The target is a LuxR family regulatory protein from Pontibacter, or possibly one domain of it.

Target sequence: MLKNVQLLNKQECQVIAYLADGLTHEQIGKKLEWSELTVESRLEEMMRKLNMSHSYQLISWAYLEGVLK

Starting minibinder: SENLSPEEEEELLEELIDLVADAIEAIAREFERKGNRGKAEKIRRIGRKLVKIARNSARRYGVAKAFDVEELRELLEKLAKKLQ

Predicted complex (target, then binder):
Amino acid sequence: MLKNVQLLNKQECQVIAYLADGLTHEQIGKKLEWSELTVESRLEEMMRKLNMSHSYQLISWAYLEGVLK
Amino acid sequence: SENLSPEEEEELLEELIDLVADAIEAIAREFERKGNRGKAEKIRRIGRKLVKIARNSARRYGVAKAFDVEELRELLEKLAKKLQ
């Protein structure tokens, strides 16, 4: 059980799921009624909290931790 | 773009994607050799998602900043280990 998984709220988990499904930041924004810039800011925030440099690290981590199945 | 070589950037991206795709397929074929076709398909599916994310990042930010083949290979190995 990793404490870092508990740093993600529901919307952040939705962003991760959409990103893993191949949606662009613009498309994710349409799903969440956010601007593309807000999506990018949230991704950067998540990666910084988890000490990551690339979004594919975030997605692989999500599979490893069971956020994605 | 006139002073950039988008063709060279795309060729580099394609080469890097091919290296990652080879790693994905090697892992999937090992699962198949052991009779684990479901896990082989799962690693292919996850691998394709990681590649698509890396490709989109490379097109947005440039290949050198967005793409590390060795790191992706290591992540795929970790995912394979978890699937076992």

All structures and binding changes described here are computational predictions, not experimental observations.

What happens when the binder takes K52L and K78W together? K52, on its second helix, rests against target G22, and K78, on its third, against target L64. Computed binding goes down sharply, and the variant cannot be placed reliably on the target. Tryptophan may be too bulky here, or the lysines' charges may matter, but the trial cannot separate the two swaps.

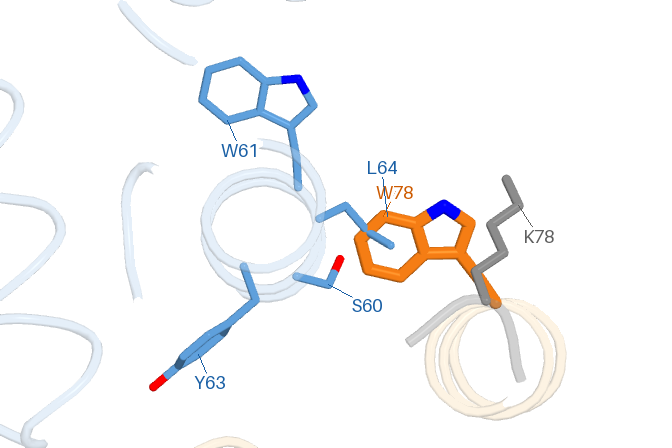
K78W beside target S60, W61, Y63 and L64, overlaid on the earlier pose, with the old side chain gray, the new one orange and target residues blue. Throughout, dashed lines are the polar contacts of just the one model drawn; the text counts only contacts that most of the models share.

How does the starting design respond to L72R, which replaces a third-helix leucine lying against target Y56? The result is a large predicted loss, with no dependable bound structure. Leucine offers the tyrosine ring a nonpolar surface, and a long, charged arginine is probably hard to accommodate in the same space.

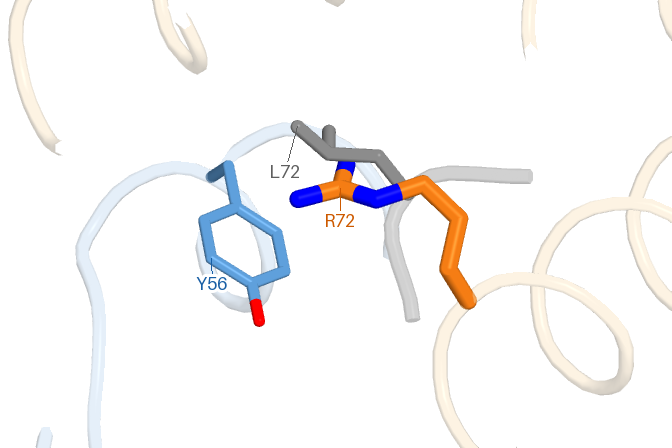
L72R next to target Y56.

What about K42I with L75S? Binder K42 only grazes target K69, whereas L75 sits against target Y56, Q57 and S60. The modelled interface deteriorates. I42 just brushes target L64, S75 no longer reaches target S60, and binder E71 stops leaning on target Q57. Shrinking a central leucine to a polar serine is the likelier cause, though neither swap is tested alone.

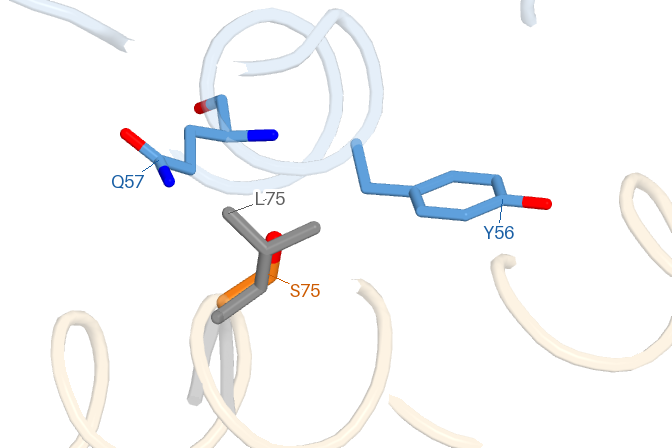
L75S with target Y56 and Q57, the old binder overlaid on the new pose.

What does D68L do in the loop before the binder's third helix, where D68 hydrogen-bonds through its backbone to target Y56? It is expected to hurt badly, and no trustworthy complex emerges. Leucine has the same backbone atoms, so that contact alone does not explain the result. Aspartate may help hold the loop in shape.

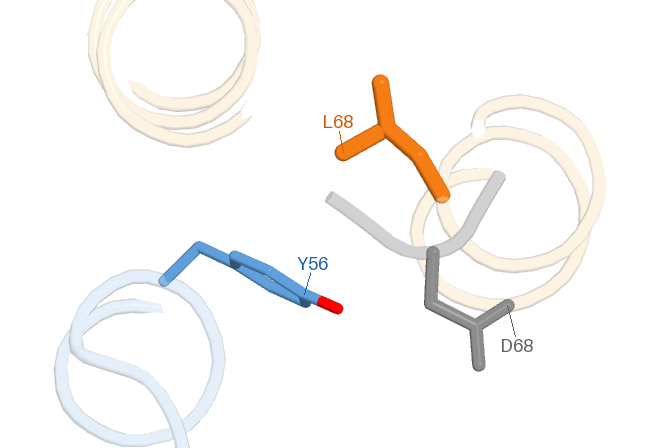
D68L beside target Y56.

How do N56S and L72Y fare as a pair? The binder's N56 skims target G22, and L72 lies on target Y56. The pair is computed to be unfavorable. Yet Y72 still meets that tyrosine, binder K49 gains a hydrogen bond to the backbone of target A20, and binder R60 settles against target H25. These contacts do not account for the loss, though the larger ring may fit less comfortably than leucine.

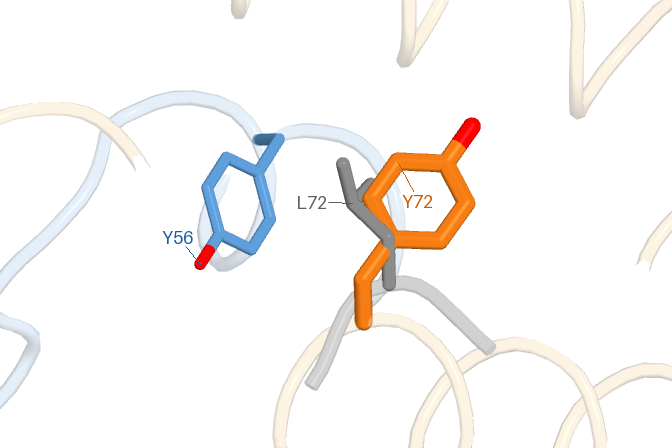
L72Y alongside target Y56.

What comes of I46R, at a second-helix isoleucine that leans on target Y63? The modelled interface deteriorates severely, leaving the binder's placement uncertain. As with L72R, the likely problem is a charged side chain where a compact, nonpolar one covered a target tyrosine. The starting sequence remains the working design.

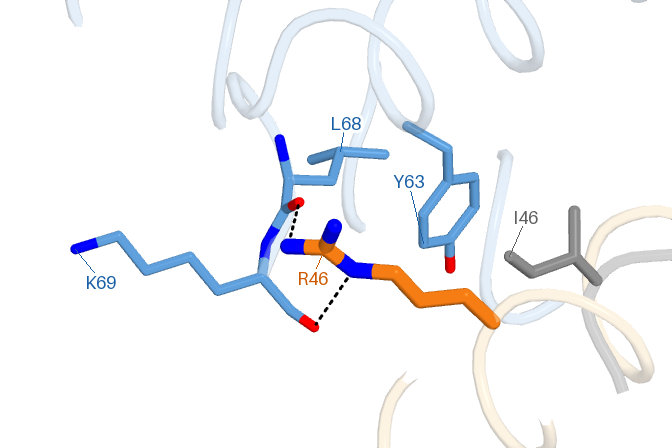
I46R near target Y63, L68 and K69.

What if N56D is combined with E71R? Binder N56 hardly reaches target G22, while E71, on the third helix, hydrogen-bonds to target H54, Y56 and Q57 and rests against the latter two. Computed binding goes up, and both swaps enter the working design. D56 has no lasting target contact, and R71 only lies against target Q57. Elsewhere, binder K49 and K52 gain hydrogen bonds to the backbones of target A20 and G22, respectively, and the backbone of binder A66 bonds to target Y56. The gain may come from a small reseating of the binder, for which neither swap can take sole credit.

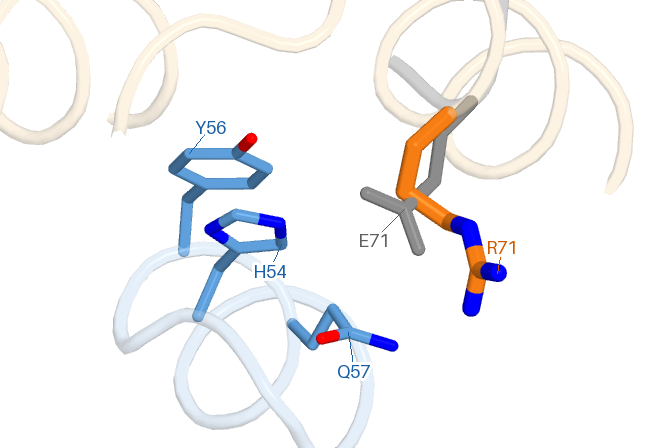
E71R with target H54, Y56 and Q57.

How does this working design take K42E, K49A and D68W? K42 grazes target K69, and the backbone of D68 bonds to target Y56. K49 touches target A20 and Y63, bonds to the A20 backbone and forms a salt bridge with target D21. The predicted loss is large, with no reliable bound arrangement. Alanine cannot replace lysine's reach or charge, and D68L has already suggested a sensitive loop, so several causes are plausible.

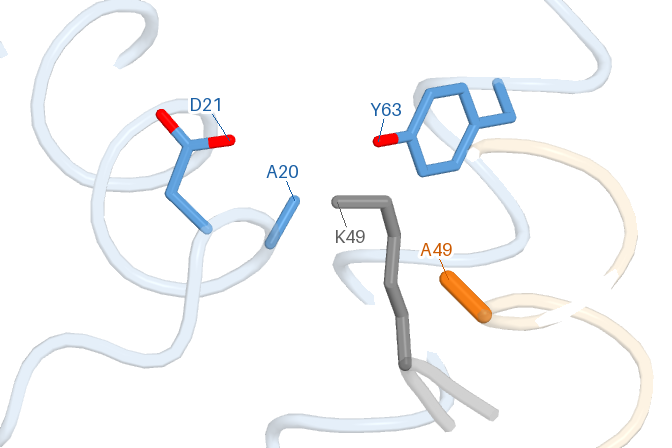
K49A among target A20, D21 and Y63.

What is the effect of R60S, at a second-helix arginine that currently just brushes target H25 and E40? The swap is expected to hurt. The serine makes no persistent target contact, and binder A66 loses its backbone bond to target Y56. A positive charge near the target's acidic E36 and E40 may be useful even without close contact.

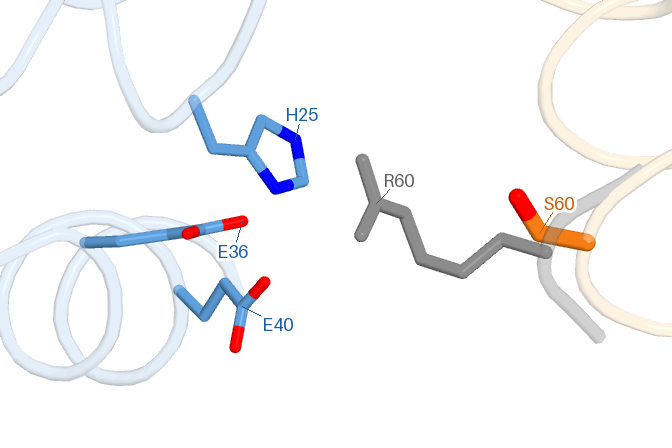
R60S near target H25, E36 and E40.

What follows from L50F plus A66I? On the second helix, L50 nestles against target Y56, I59 and S60, while A66 makes its backbone bond from the loop to target Y56. Computed binding drops steeply, and the complex has no convincing geometry. Phenylalanine could overfill the leucine's space, or the branched isoleucine could distort the loop.

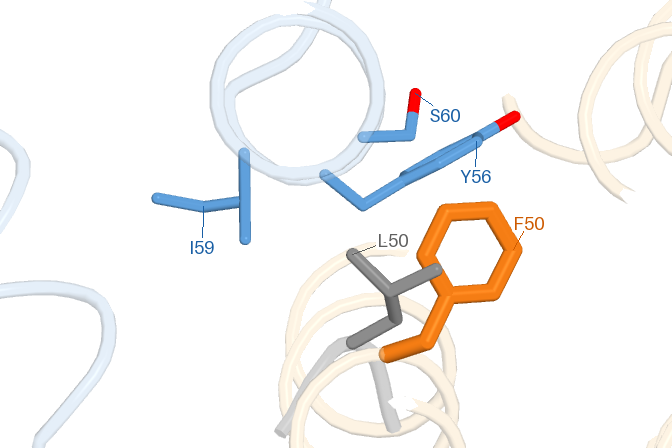
L50F against target Y56, I59 and S60.

And I53V, which trims one carbon from a second-helix side chain surrounded by target L19, S55, Y56 and I59? This is a predicted gain, and V53 joins the working design. Valine keeps the same neighbors, although binder A66 loses its backbone bond to target Y56. No new contact explains the gain, but the smaller side chain may sit more easily in a tight spot.

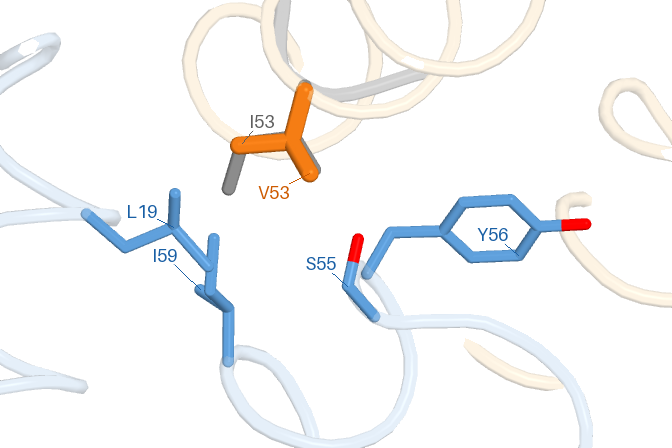
I53V among target L19, S55, Y56 and I59.

Does K52R, exchanging one positive side chain for another against target G22, make a difference? Computed binding stays about level, so the lysine is retained. Arginine keeps the contact and adds a hydrogen bond to the backbone of target A20, which may be worth little more than the bonds to water it replaces.

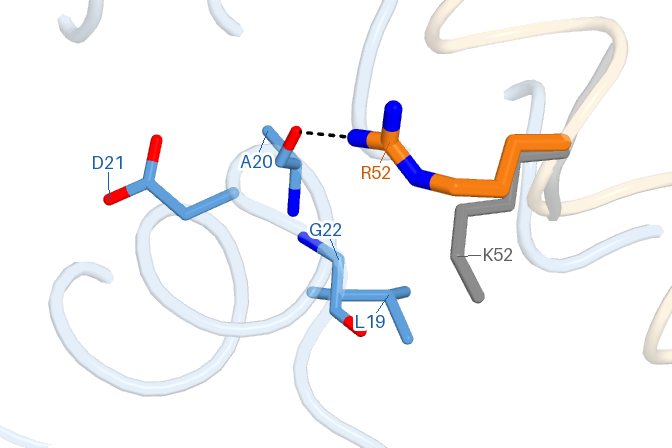
K52R beside target L19, A20, D21 and G22.

What does L50M do where the binder's leucine meets target Y56, I59 and S60? The modelled interface is about as good as before, and the swap is not adopted. Methionine keeps target I59 and S60 but leaves Y56. Binder R71 shifts from target Q57 to Y56, and binder D68 loses its backbone bond to that tyrosine. These changes may roughly cancel.

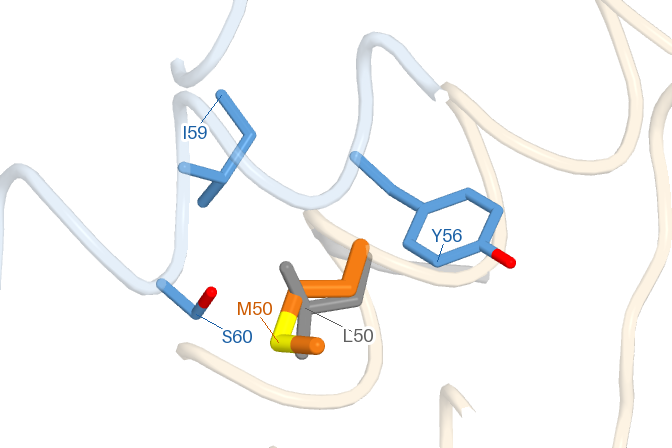
L50M with target Y56, I59 and S60.

How do L50V, R60Q and K82L act together? L50 contacts target Y56, I59 and S60. R60 now touches and hydrogen-bonds to target H25 and forms salt bridges with target E36 and E40, while K82 lies against target L64 and bonds to its backbone. The combination is computed to be strongly unfavorable, with no clear docking position. Each swap plausibly removes something useful: reach at 50, charge at 60 and a hydrogen-bond donor at 82.

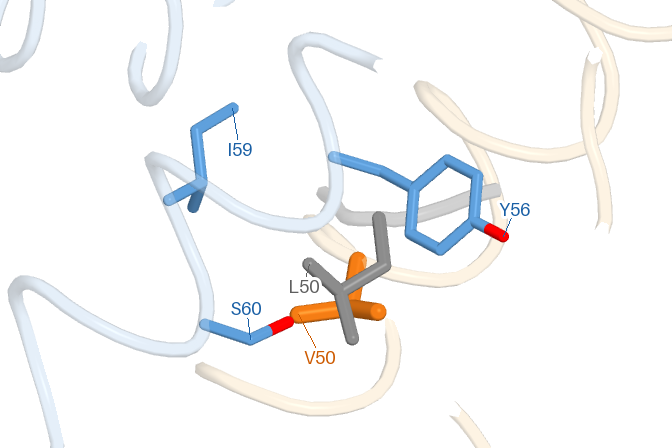
L50V next to target Y56, I59 and S60.

What about R60K with A66V? Binder R60 engages target H25, E36 and E40, while A66 now only skims target H54 and Y56. Predicted binding is essentially unchanged, and the working design stands. K60 retains a salt bridge to target E40, the V66 backbone bonds to target Y56, and binder L79 reaches target Y63. Meanwhile, binder V53 loses target I59 and R71 loses target Q57. Keeping the positive charge may be enough, though valine could be compensating.

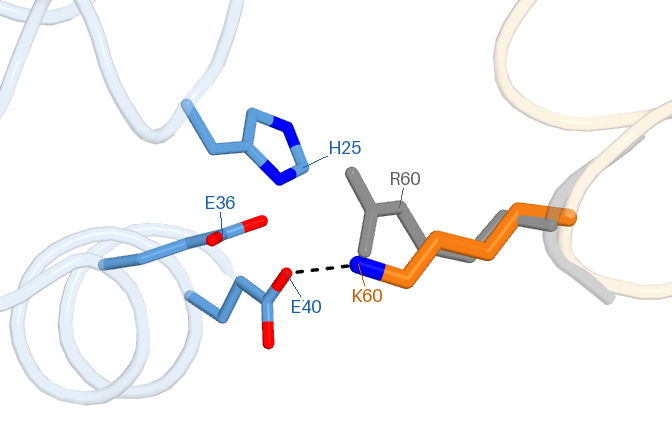
R60K near target H25, E36 and E40.

Where do L50F, R60M and F67M lead? L50 sits against target Y56, I59 and S60, R60 holds target H25, E36 and E40, and the loop's F67 lightly brushes target Y56. They bring a large predicted loss and no credible bound structure. Both trials containing F50 fare poorly, which fits crowding, but neither isolates it, and this one also removes the charge at 60.

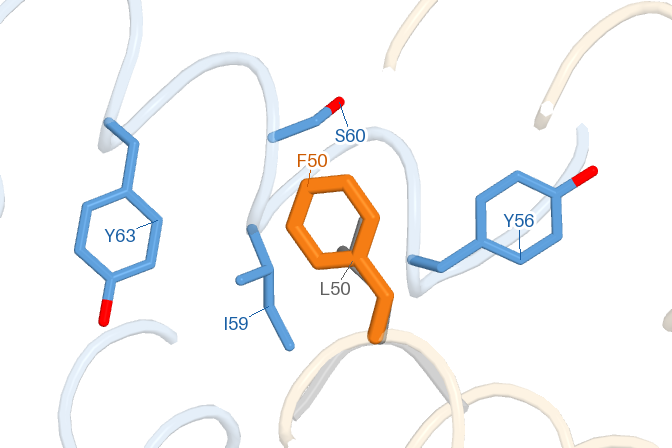
L50F among target Y56, I59, S60 and Y63.

What happens when L50M comes with R71N and L79N? L50 touches target Y56, I59 and S60, while on the third helix R71 rests on target Q57 and L79 on target L64. The modelled interface improves, and all three swaps are carried forward. M50 contacts target I59 and S60. N71 lies against target Y56 and hydrogen-bonds to it and Q57, and N79 bonds to target S60 while still touching L64. Binder K42 also gains target Y63, although D68 loses its backbone bond to target Y56. Since L50M alone is neutral, the asparagines' short polar side chains probably contribute, perhaps in concert with methionine.

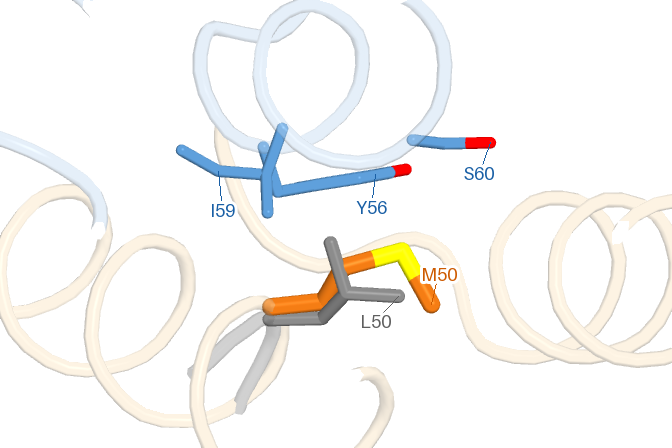
L50M beside target Y56, I59 and S60.

How does K52R behave in this setting, with the lysine still against target G22? It is computed to be roughly neutral and is left out. R52 keeps that contact and bonds to the backbone of target A20. Binder K49 gives up its own bond to A20 and its salt bridge with target D21, bonding to target Y63 instead. The two positive side chains seem to compete for one patch.

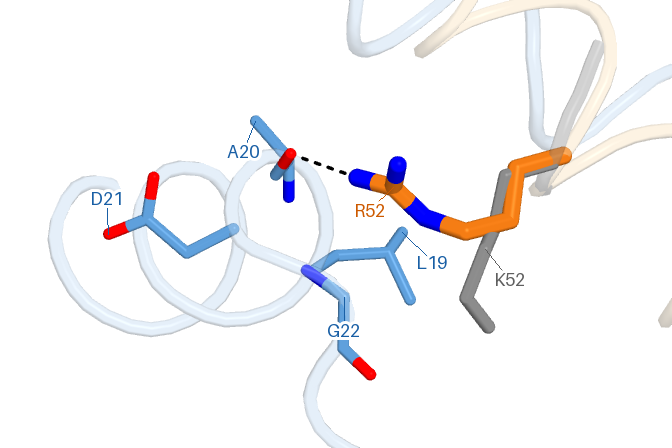
K52R with target L19, A20, D21 and G22.

The best design overall carries L50M, I53V, N56D, E71N and L79N, and its predicted binding is far better than the starting design's.

Final sequence: SENLSPEEEEELLEELIDLVADAIEAIAREFERKGNRGKAEKIRRIGRKMVKVARDSARRYGVAKAFDVENLRELLEKNAKKLQ

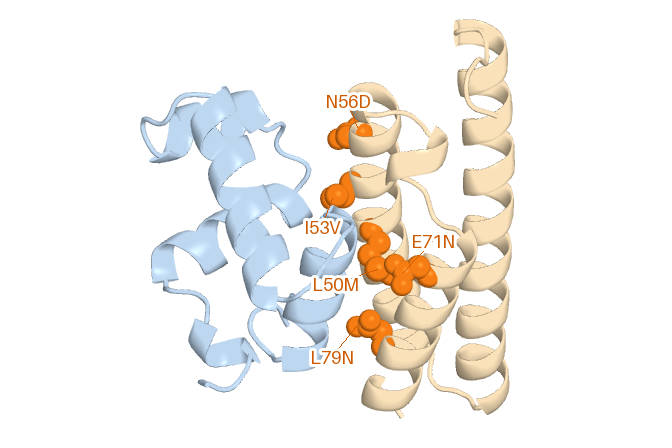
The whole final complex, with the target pale blue, the binder pale orange and side chains that differ from the start as orange spheres.

For this target, the predictions favor a core of moderately sized nonpolar side chains on the binder's second and third helices. That means isoleucine at 46 against target Y63, leucine or methionine at 50 against target I59 and S60, and valine at 53 with leucines at 72 and 75 around target Y56.

Around that core they favor well-placed polar groups. Asparagines at binder 71 and 79, tested only together and with M50, hydrogen-bond to target Y56, Q57 and S60. Lysine at 49 pairs with target D21, a positive side chain at 60 faces target E40, and either lysine or arginine serves at 52.

The predictions argue against arginine at binder 46 or 72, serine at 60 and leucine in place of the loop's D68. With less certainty, because the swaps come in combinations, they also disfavor phenylalanine or valine at 50, tyrosine at 72, serine at 75, and nonpolar replacements for the lysines at 49, 52, 78 and 82.